User: This site on an acyl carrier protein from Bacillota mixes greasy helix side chains with polar loops and acidic residues. How can an antibody Fv cover the first without burying the others unpartnered?

Target: MNEVKEKIRQFLSRFFYSNDIQDDDNILEMDTVNSLFTMQLLMFLESEFKFQVSNEDIDLENFKSINAIVNYLRKKGVS

Starting Fv: VH: EVKLQESGGGLVQPGGSLKLSCATSGFTIRKYDMYWVRQTPEKRLEWVAYIIWFSDRTYYPDTVKGRFTISRDNAKNTLYLQMSRLKSEDTAMYYCARFSITSGMTYWGQGTTVTVSS VL: DIVLTQSPSSLSASLGDTITITCHASQNDNSFLSWYQQKPGNIPKLLIYKASSLQTGVPSRFSGSGSGTGFTLTISSLQPEDIATYYCQQLGSNSTTFGGGTKLEIK

In silico complex, binder last:
Amino acid sequence: MNEVKEKIRQFLSRFFYSNDIQDDDNILEMDTVNSLFTMQLLMFLESEFKFQVSNEDIDLENFKSINAIVNYLRKKGVS
Amino acid sequence: EVKLQESGGGLVQPGGSLKLSCATSGFTIRKYDMYWVRQTPEKRLEWVAYIIWFSDRTYYPDTVKGRFTISRDNAKNTLYLQMSRLKSEDTAMYYCARFSITSGMTYWGQGTTVTVSS
Amino acid sequence: DIVLTQSPSSLSASLGDTITITCHASQNDNSFLSWYQQKPGNIPKLLIYKASSLQTGVPSRFSGSGSGTGFTLTISSLQPEDIATYYCQQLGSNSTTFGGGTKLEIK
Repeated sequence: MNEVKEKIRQFLSRFFYSNDIQDDDNILEMDTVNSLFTMQLLMFLESEFKFQVSNEDIDLENFKSINAIVNYLRKKGVS
Repeated sequence: EVKLQESGGGLVQPGGSLKLSCATSGFTIRKYDMYWVRQTPEKRLEWVAYIIWFSDRTYYPDTVKGRFTISRDNAKNTLYLQMSRLKSEDTAMYYCARFSITSGMTYWGQGTTVTVSS
Repeated sequence: DIVLTQSPSSLSASLGDTITITCHASQNDNSFLSWYQQKPGNIPKLLIYKASSLQTGVPSRFSGSGSGTGFTLTISSLQPEDIATYYCQQLGSNSTTFGGGTKLEIK
């Protein structure tokens, strides 16, 4: 679990100057986040955790925070 | 079945305004980035607006920024393009398109023609 | 903004040929590139997304490759139904850009 969060934080560091993002902070509300960010997030998750994101998975609740992403990965049976 | 249907095109004088609509069915518009793309008489494809799936943020190229506004009504599953201060170079076929962040711009409407002429 | 230069602007080839179409971006915007087919009188149809991923229902004789600033669409074993104009598209951070198109004719 810490390994999964660490990988997600490492990815996020490419888009944010600060590493003080809390696990429940809504990252999709940040002004620097755009369509490219969400596409790159999904590519990162698919590559790192070896699965495919389906269109049914596209929901704010799955990707809005580090904890949301971790919970999503757990539901997909990959972490 | 995914469907997109544009309407509201027509002949308009330079300086005029026009509002395009894109009625959608078979999907939840809120889950996708939605685009307006135009095809000029020279067959060039040009993006003119999009609205992001997770917020109300909108994006425009410099050629239409300040003149065009994209919006959506999630309850009606309808996308809009408000165009103002129209110029002859805005003459084109206007498409709405659904962009999926997993698979690209798979679904397009049939288009509505906008002609800006005096 | 990214300038997307597509070449050639037109191409004539024989049935059964393999052809390539290239698309060059003015800068690497760490973006996704797609390829579209548009037959006369029709709307654009997605062929390739994410540079090399084949859209469902597209024949495997279509393929895409490349990264960064240079991208290629390859069509092998040309068929009569491949007569069309082909466009590349690059999605950037806050924008998207289409190439100028390549008109393919079968001689």

Reply: Each step tests changes on the parent, the best design so far. All structures and binding effects are predictions and may be mistaken. Numbering is sequential along each chain; antibody residues carry HC (heavy) or LC (light), and unlabelled ones are the target's.

User: In CDR-H3, HC S100 and HC T102 hydrogen-bond to N55, and the threonine also touches V53. Is binding lower or higher after HC S100D and HC T102I?

Reply: Predicted higher, so both stay. The aspartate finds no steady partner, while the isoleucine lies against S54 and N55. Added nonpolar contact may outweigh the lost bonds.

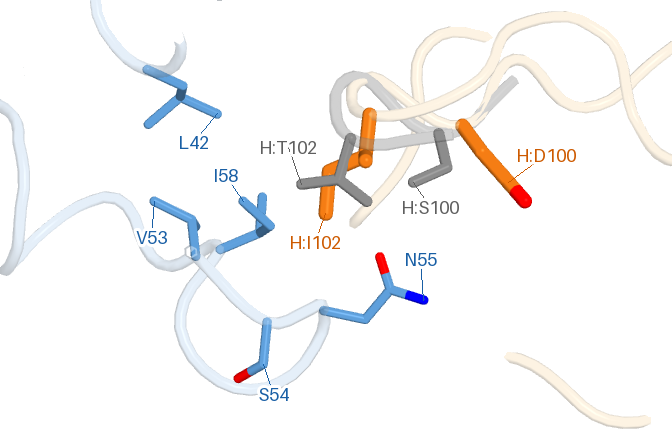
HC T102I and HC S100D near V53, S54 and N55, with old side chains gray, new ones orange and target residues blue. In every panel, a dashed line is a polar contact in that particular model; a bond that most other predictions lack is treated as absent in the text.

User: HC I52 rests on N34, LC K50 on M43. Do HC I52N and LC K50Y improve binding?

Reply: No, modelled binding is worse. The asparagine bonds to V33's backbone and the tyrosine keeps M43, but HC W53 loses I58 and D59, possibly the real cost.

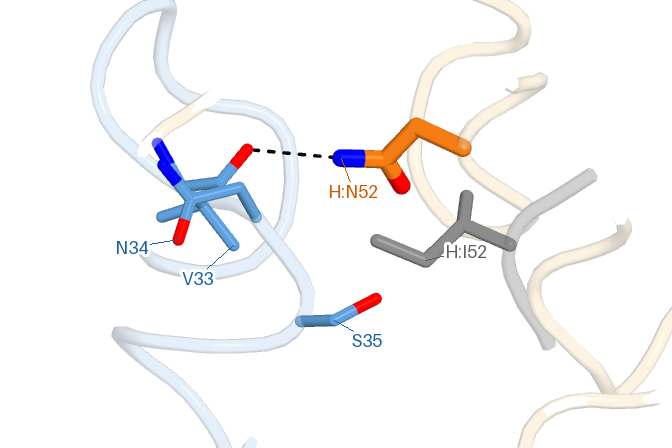
HC I52N beside V33, N34 and S35.

User: HC D33 hydrogen-bonds to S35, LC S93 to N34. Weaker or stronger with HC D33Y and LC S93G?

Reply: Weaker, as computed. No reliable binding arrangement emerges, so contacts cannot explain it.

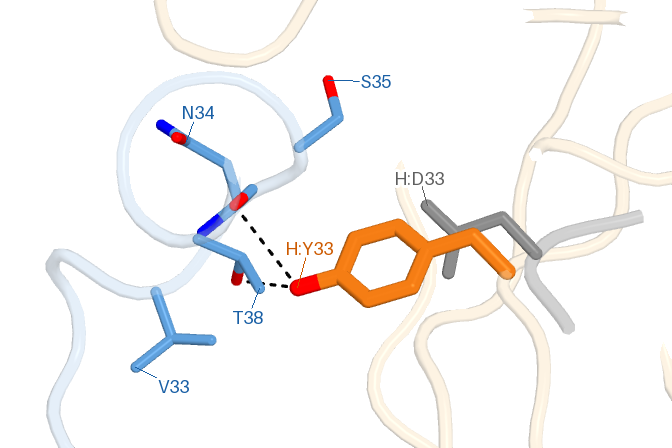
HC D33Y beside V33, N34, S35 and T38.

User: HC R57 bonds to the backbone of L28 and V33; HC Y59 grazes V33 and N34. Would HC R57P with HC Y59W outcompete the parent?

Reply: It is predicted to lose. Neither new residue holds a contact, and proline cannot donate arginine's hydrogen bonds, a likely cause.

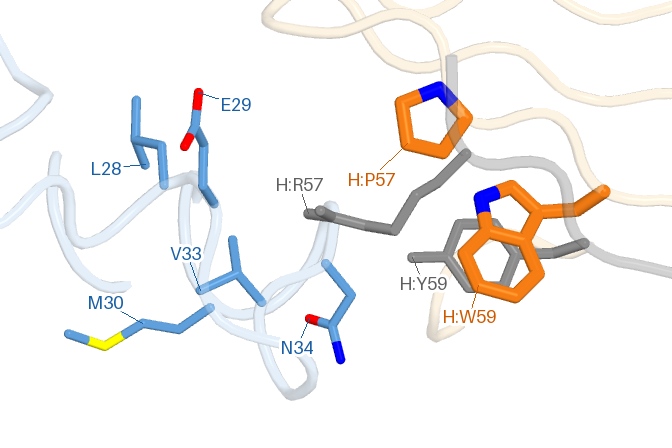
HC R57P and HC Y59W near L28, E29, M30, V33 and N34.

User: HC I101 touches T38, M39, L42 and I58; LC F32 touches L36, M39, Q40 and M43. Do HC I101V and LC F32W count as a gain?

Reply: No, predicted binding is neutral, and the parent stands. Valine keeps only M39, tryptophan M39 and M43. New contacts elsewhere, including HC W53 on T38, may compensate.

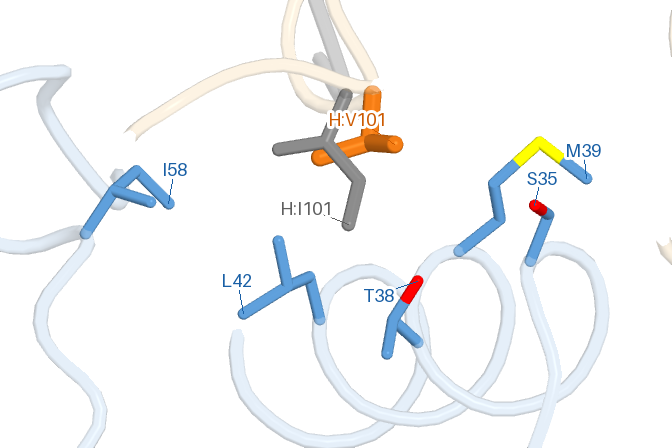
HC I101V beside T38, M39, L42 and I58.

User: At those same positions, is binding lower or higher after HC I101Y and LC F32S?

Reply: Far lower in the prediction, with no dependable placement. Serine strips a ring from the helix face, though this pair alone cannot assign blame.

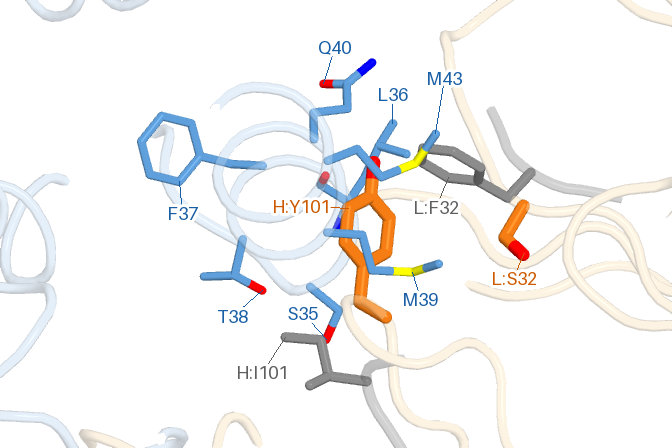
HC I101Y and LC F32S, overlaid on the parent's pose, near L36, T38, M39 and M43.

User: HC I52 meets N34, and HC F99 meets M39. Do HC I52E and HC F99Y help?

Reply: No, computed binding stays about the same, so neither is kept. Both only brush the target; new HC K31 bonds to the N55 and I58 backbone may offset that.

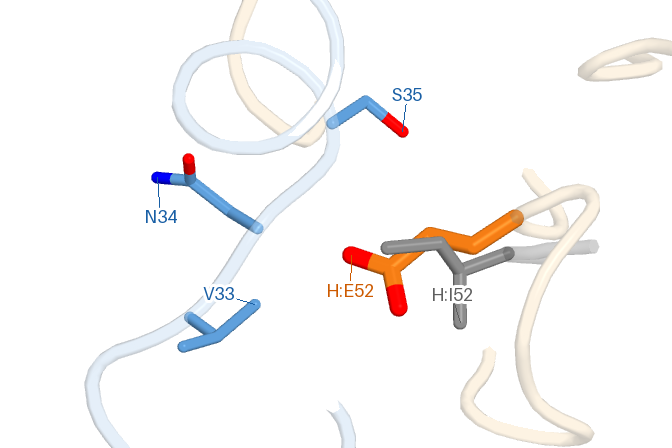
HC I52E beside V33, N34 and S35.

User: Weaker or stronger if HC F99Y comes with HC R57Y, replacing the backbone-bonding arginine?

Reply: Predicted much weaker, without a trustworthy pose. HC F99Y was tolerated in the previous pair, so suspicion falls on losing arginine.

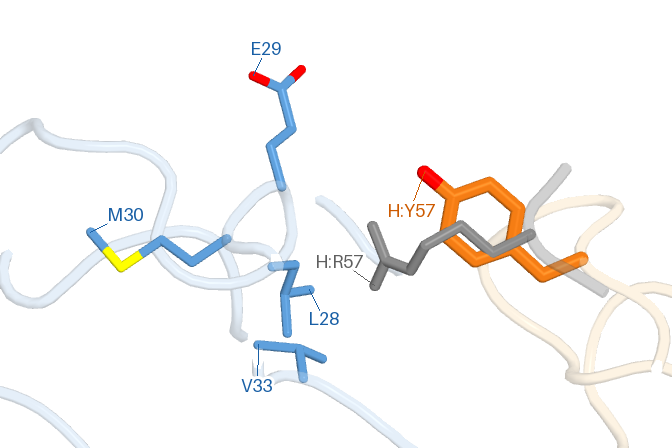
HC R57Y near L28, E29, M30 and V33.

User: Would HC I101Y, at the T38, M39, L42 and I58 patch, outcompete the parent alongside LC K50V, where lysine touches M43?

Reply: Yes, it is expected to, and both carry forward. Tyrosine covers that whole hydrophobic patch, while valine hardly reaches M43. The ring evidently can fit, implicating LC F32S in the earlier loss.

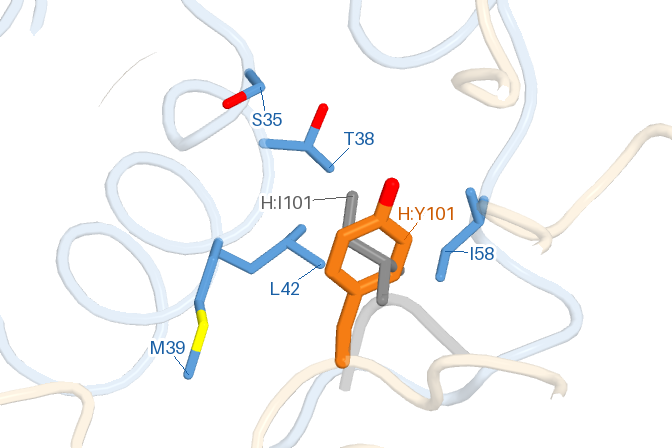
HC I101Y beside T38, M39, L42 and I58.

User: HC I52 now just grazes S35, and LC S93 bonds to N34. Are HC I52L and LC S93V a gain?

Reply: Yes, a predicted gain, giving a new parent. Leucine lies on N34 and S35, valine on N34 and L36. Even this polar loop seems to reward nonpolar cover.

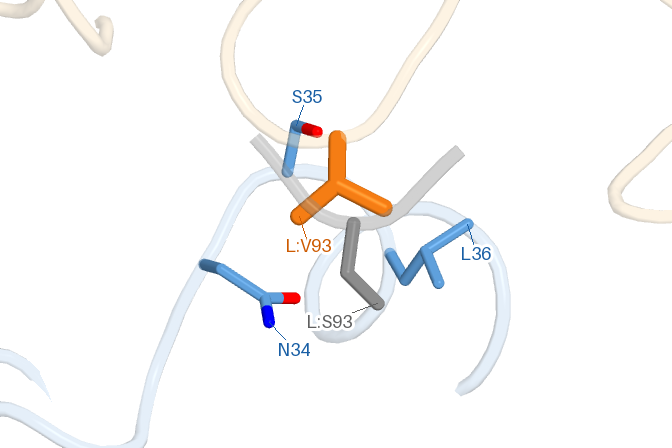
LC S93V beside N34, S35 and L36.

User: LC V50 has no lasting contact; LC V93 covers N34 and L36. Lower or higher after LC V50K and LC V93G?

Reply: Modelled binding is lower. Lysine regains M43 and glycine's backbone bonds to N34, but uncovering L36 probably costs more.

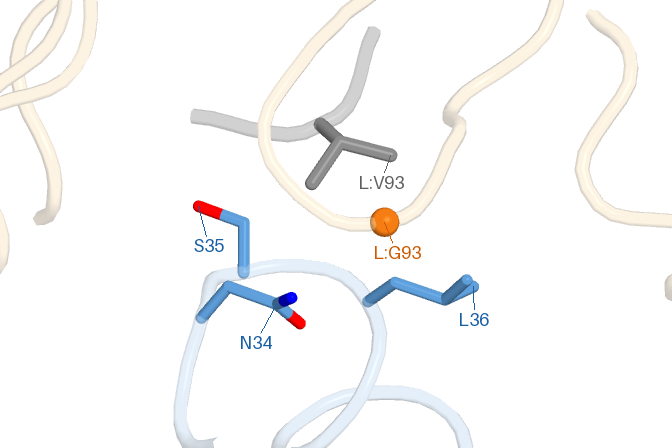
LC V93G beside N34, S35 and L36.

User: HC D100 now hydrogen-bonds to N55, and LC D29 skims L36. Do HC D100F and LC D29M improve binding?

Reply: No, predicted binding is far worse. The model finds no convincing pose, leaving the cause open.

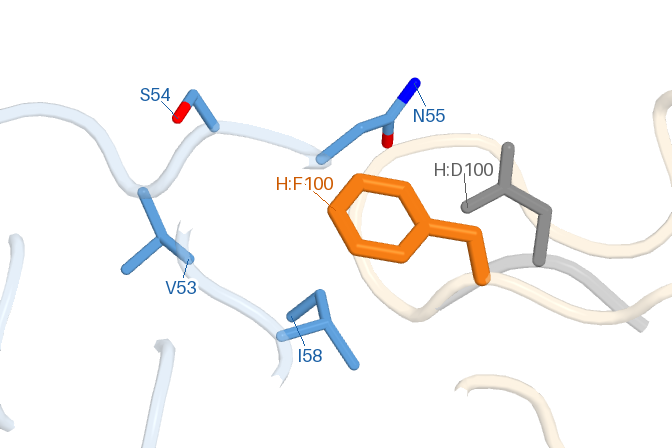
HC D100F near V53, S54, N55 and I58.

User: LC F32 currently touches only M39, and LC V93 touches N34 and L36. Weaker or stronger with LC F32Y and LC V93I?

Reply: Stronger, as computed, and both are retained. Tyrosine spans L36, M39, Q40 and M43, while isoleucine keeps valine's partners. Fuller coverage of the helix is a plausible reason.

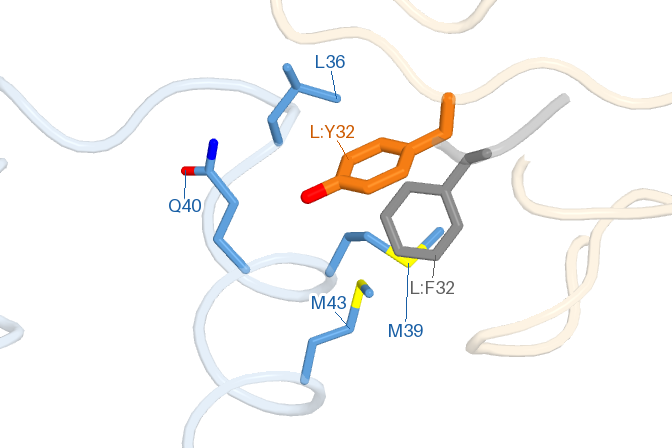
LC F32Y near L36, M39, Q40 and M43, with the earlier binder overlaid on the new pose.

User: HC R57 bonds to the M30 and V33 backbone; LC V50 remains unengaged. Would HC R57K with LC V50K outcompete the parent?

Reply: No, it is predicted to lose badly. The binder shifts, HC K57 bonds to the M30 and D31 backbone, and LC K50 barely reaches E46. Charge alone may not replace arginine's broad hydrogen-bonding group, though both lysines are suspects.

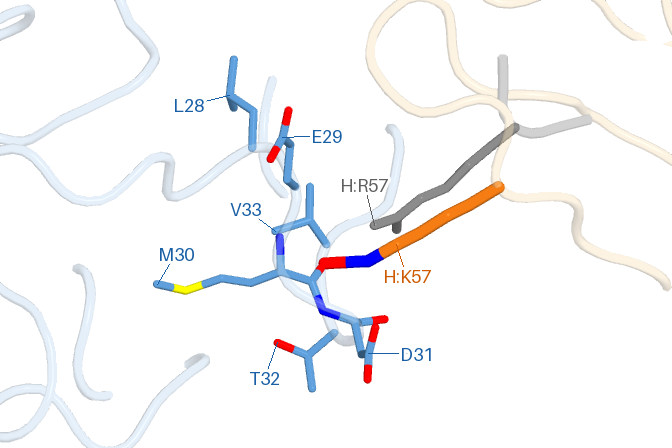
HC R57K near E29, M30, D31 and V33.

User: HC W53 touches L28, T38, I58, D59, L60 and F63, also hydrogen-bonding to T38. LC Y32 spans L36, M39, Q40 and M43. Are HC W53S and LC Y32F a gain?

Reply: No, a predicted loss. The pose moves; phenylalanine keeps tyrosine's partners, but serine only brushes L60. Emptying that hydrophobic pocket is the likelier cause.

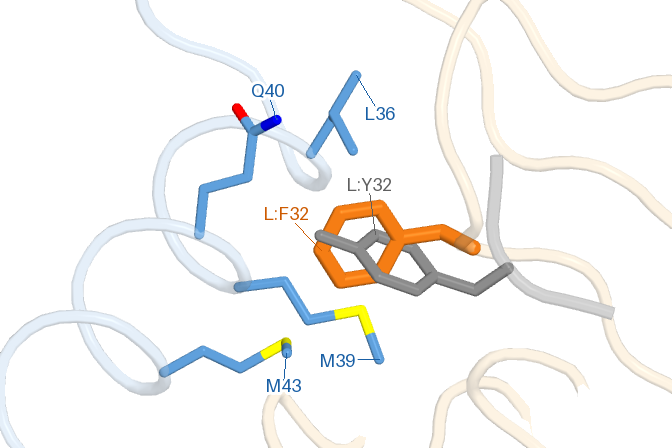
LC Y32F beside L36, M39, Q40 and M43.

User: HC S103 has no stable partner; LC I93 covers N34 and L36. Lower or higher after HC S103T and LC I93G?

Reply: Far lower, by prediction. Threonine grazes M39, and glycine again trades L36 for a backbone bond to N34. Every pair with glycine here has lost, suggesting a side chain matters.

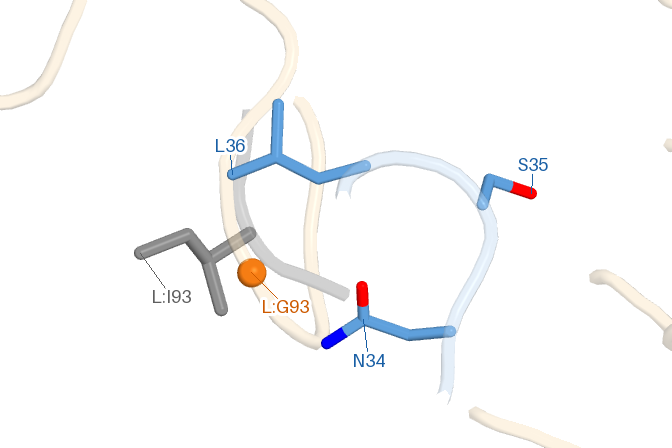
LC I93G beside N34, S35 and L36.

User: Which design comes out best?

Reply: The one from the LC F32Y and LC V93I step. Relative to the start, it carries HC I52L, S100D, I101Y and T102I, plus LC F32Y, K50V and S93I. Predicted binding is far better, with moderate confidence in the interface.

Final Fv: VH: EVKLQESGGGLVQPGGSLKLSCATSGFTIRKYDMYWVRQTPEKRLEWVAYILWFSDRTYYPDTVKGRFTISRDNAKNTLYLQMSRLKSEDTAMYYCARFDYISGMTYWGQGTTVTVSS VL: DIVLTQSPSSLSASLGDTITITCHASQNDNSYLSWYQQKPGNIPKLLIYVASSLQTGVPSRFSGSGSGTGFTLTISSLQPEDIATYYCQQLGINSTTFGGGTKLEIK

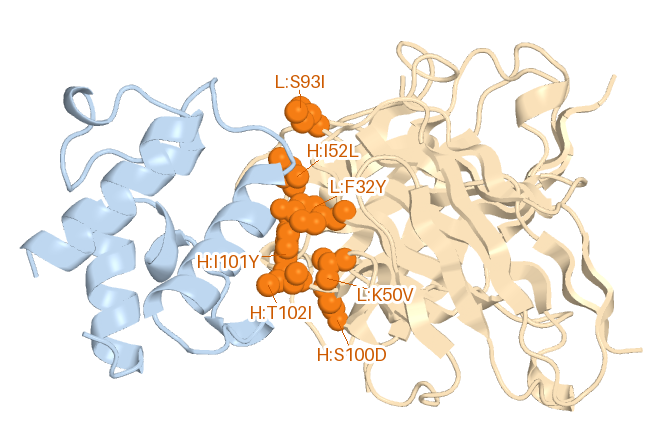
The final complex, target pale blue and binder pale orange, with changed side chains as orange spheres.

User: What does this target want from a binder?

Reply: The predictions favor broad nonpolar cover, though changes came in pairs and individual credit is inferred. Large aromatics carry the interface: HC W53 among L28, I58, L60 and F63, HC Y101 over T38, M39, L42 and I58, and LC Y32 along L36 to M43. Branched hydrophobic side chains suit HC 102 on the helix and HC 52 and LC 93 around N34 to L36. HC R57 supplies hydrogen bonds to the loop backbone at M30 and V33.

The predictions argue against replacing that arginine, shrinking HC 53 or LC 32 to serine, putting glycine at LC 93, or restoring lysine at LC 50. Nonpolar bulk is not welcome everywhere: the pairs placing rings at HC 33 and HC 100, where aspartates can bond to S35 and N55, both lose predicted binding.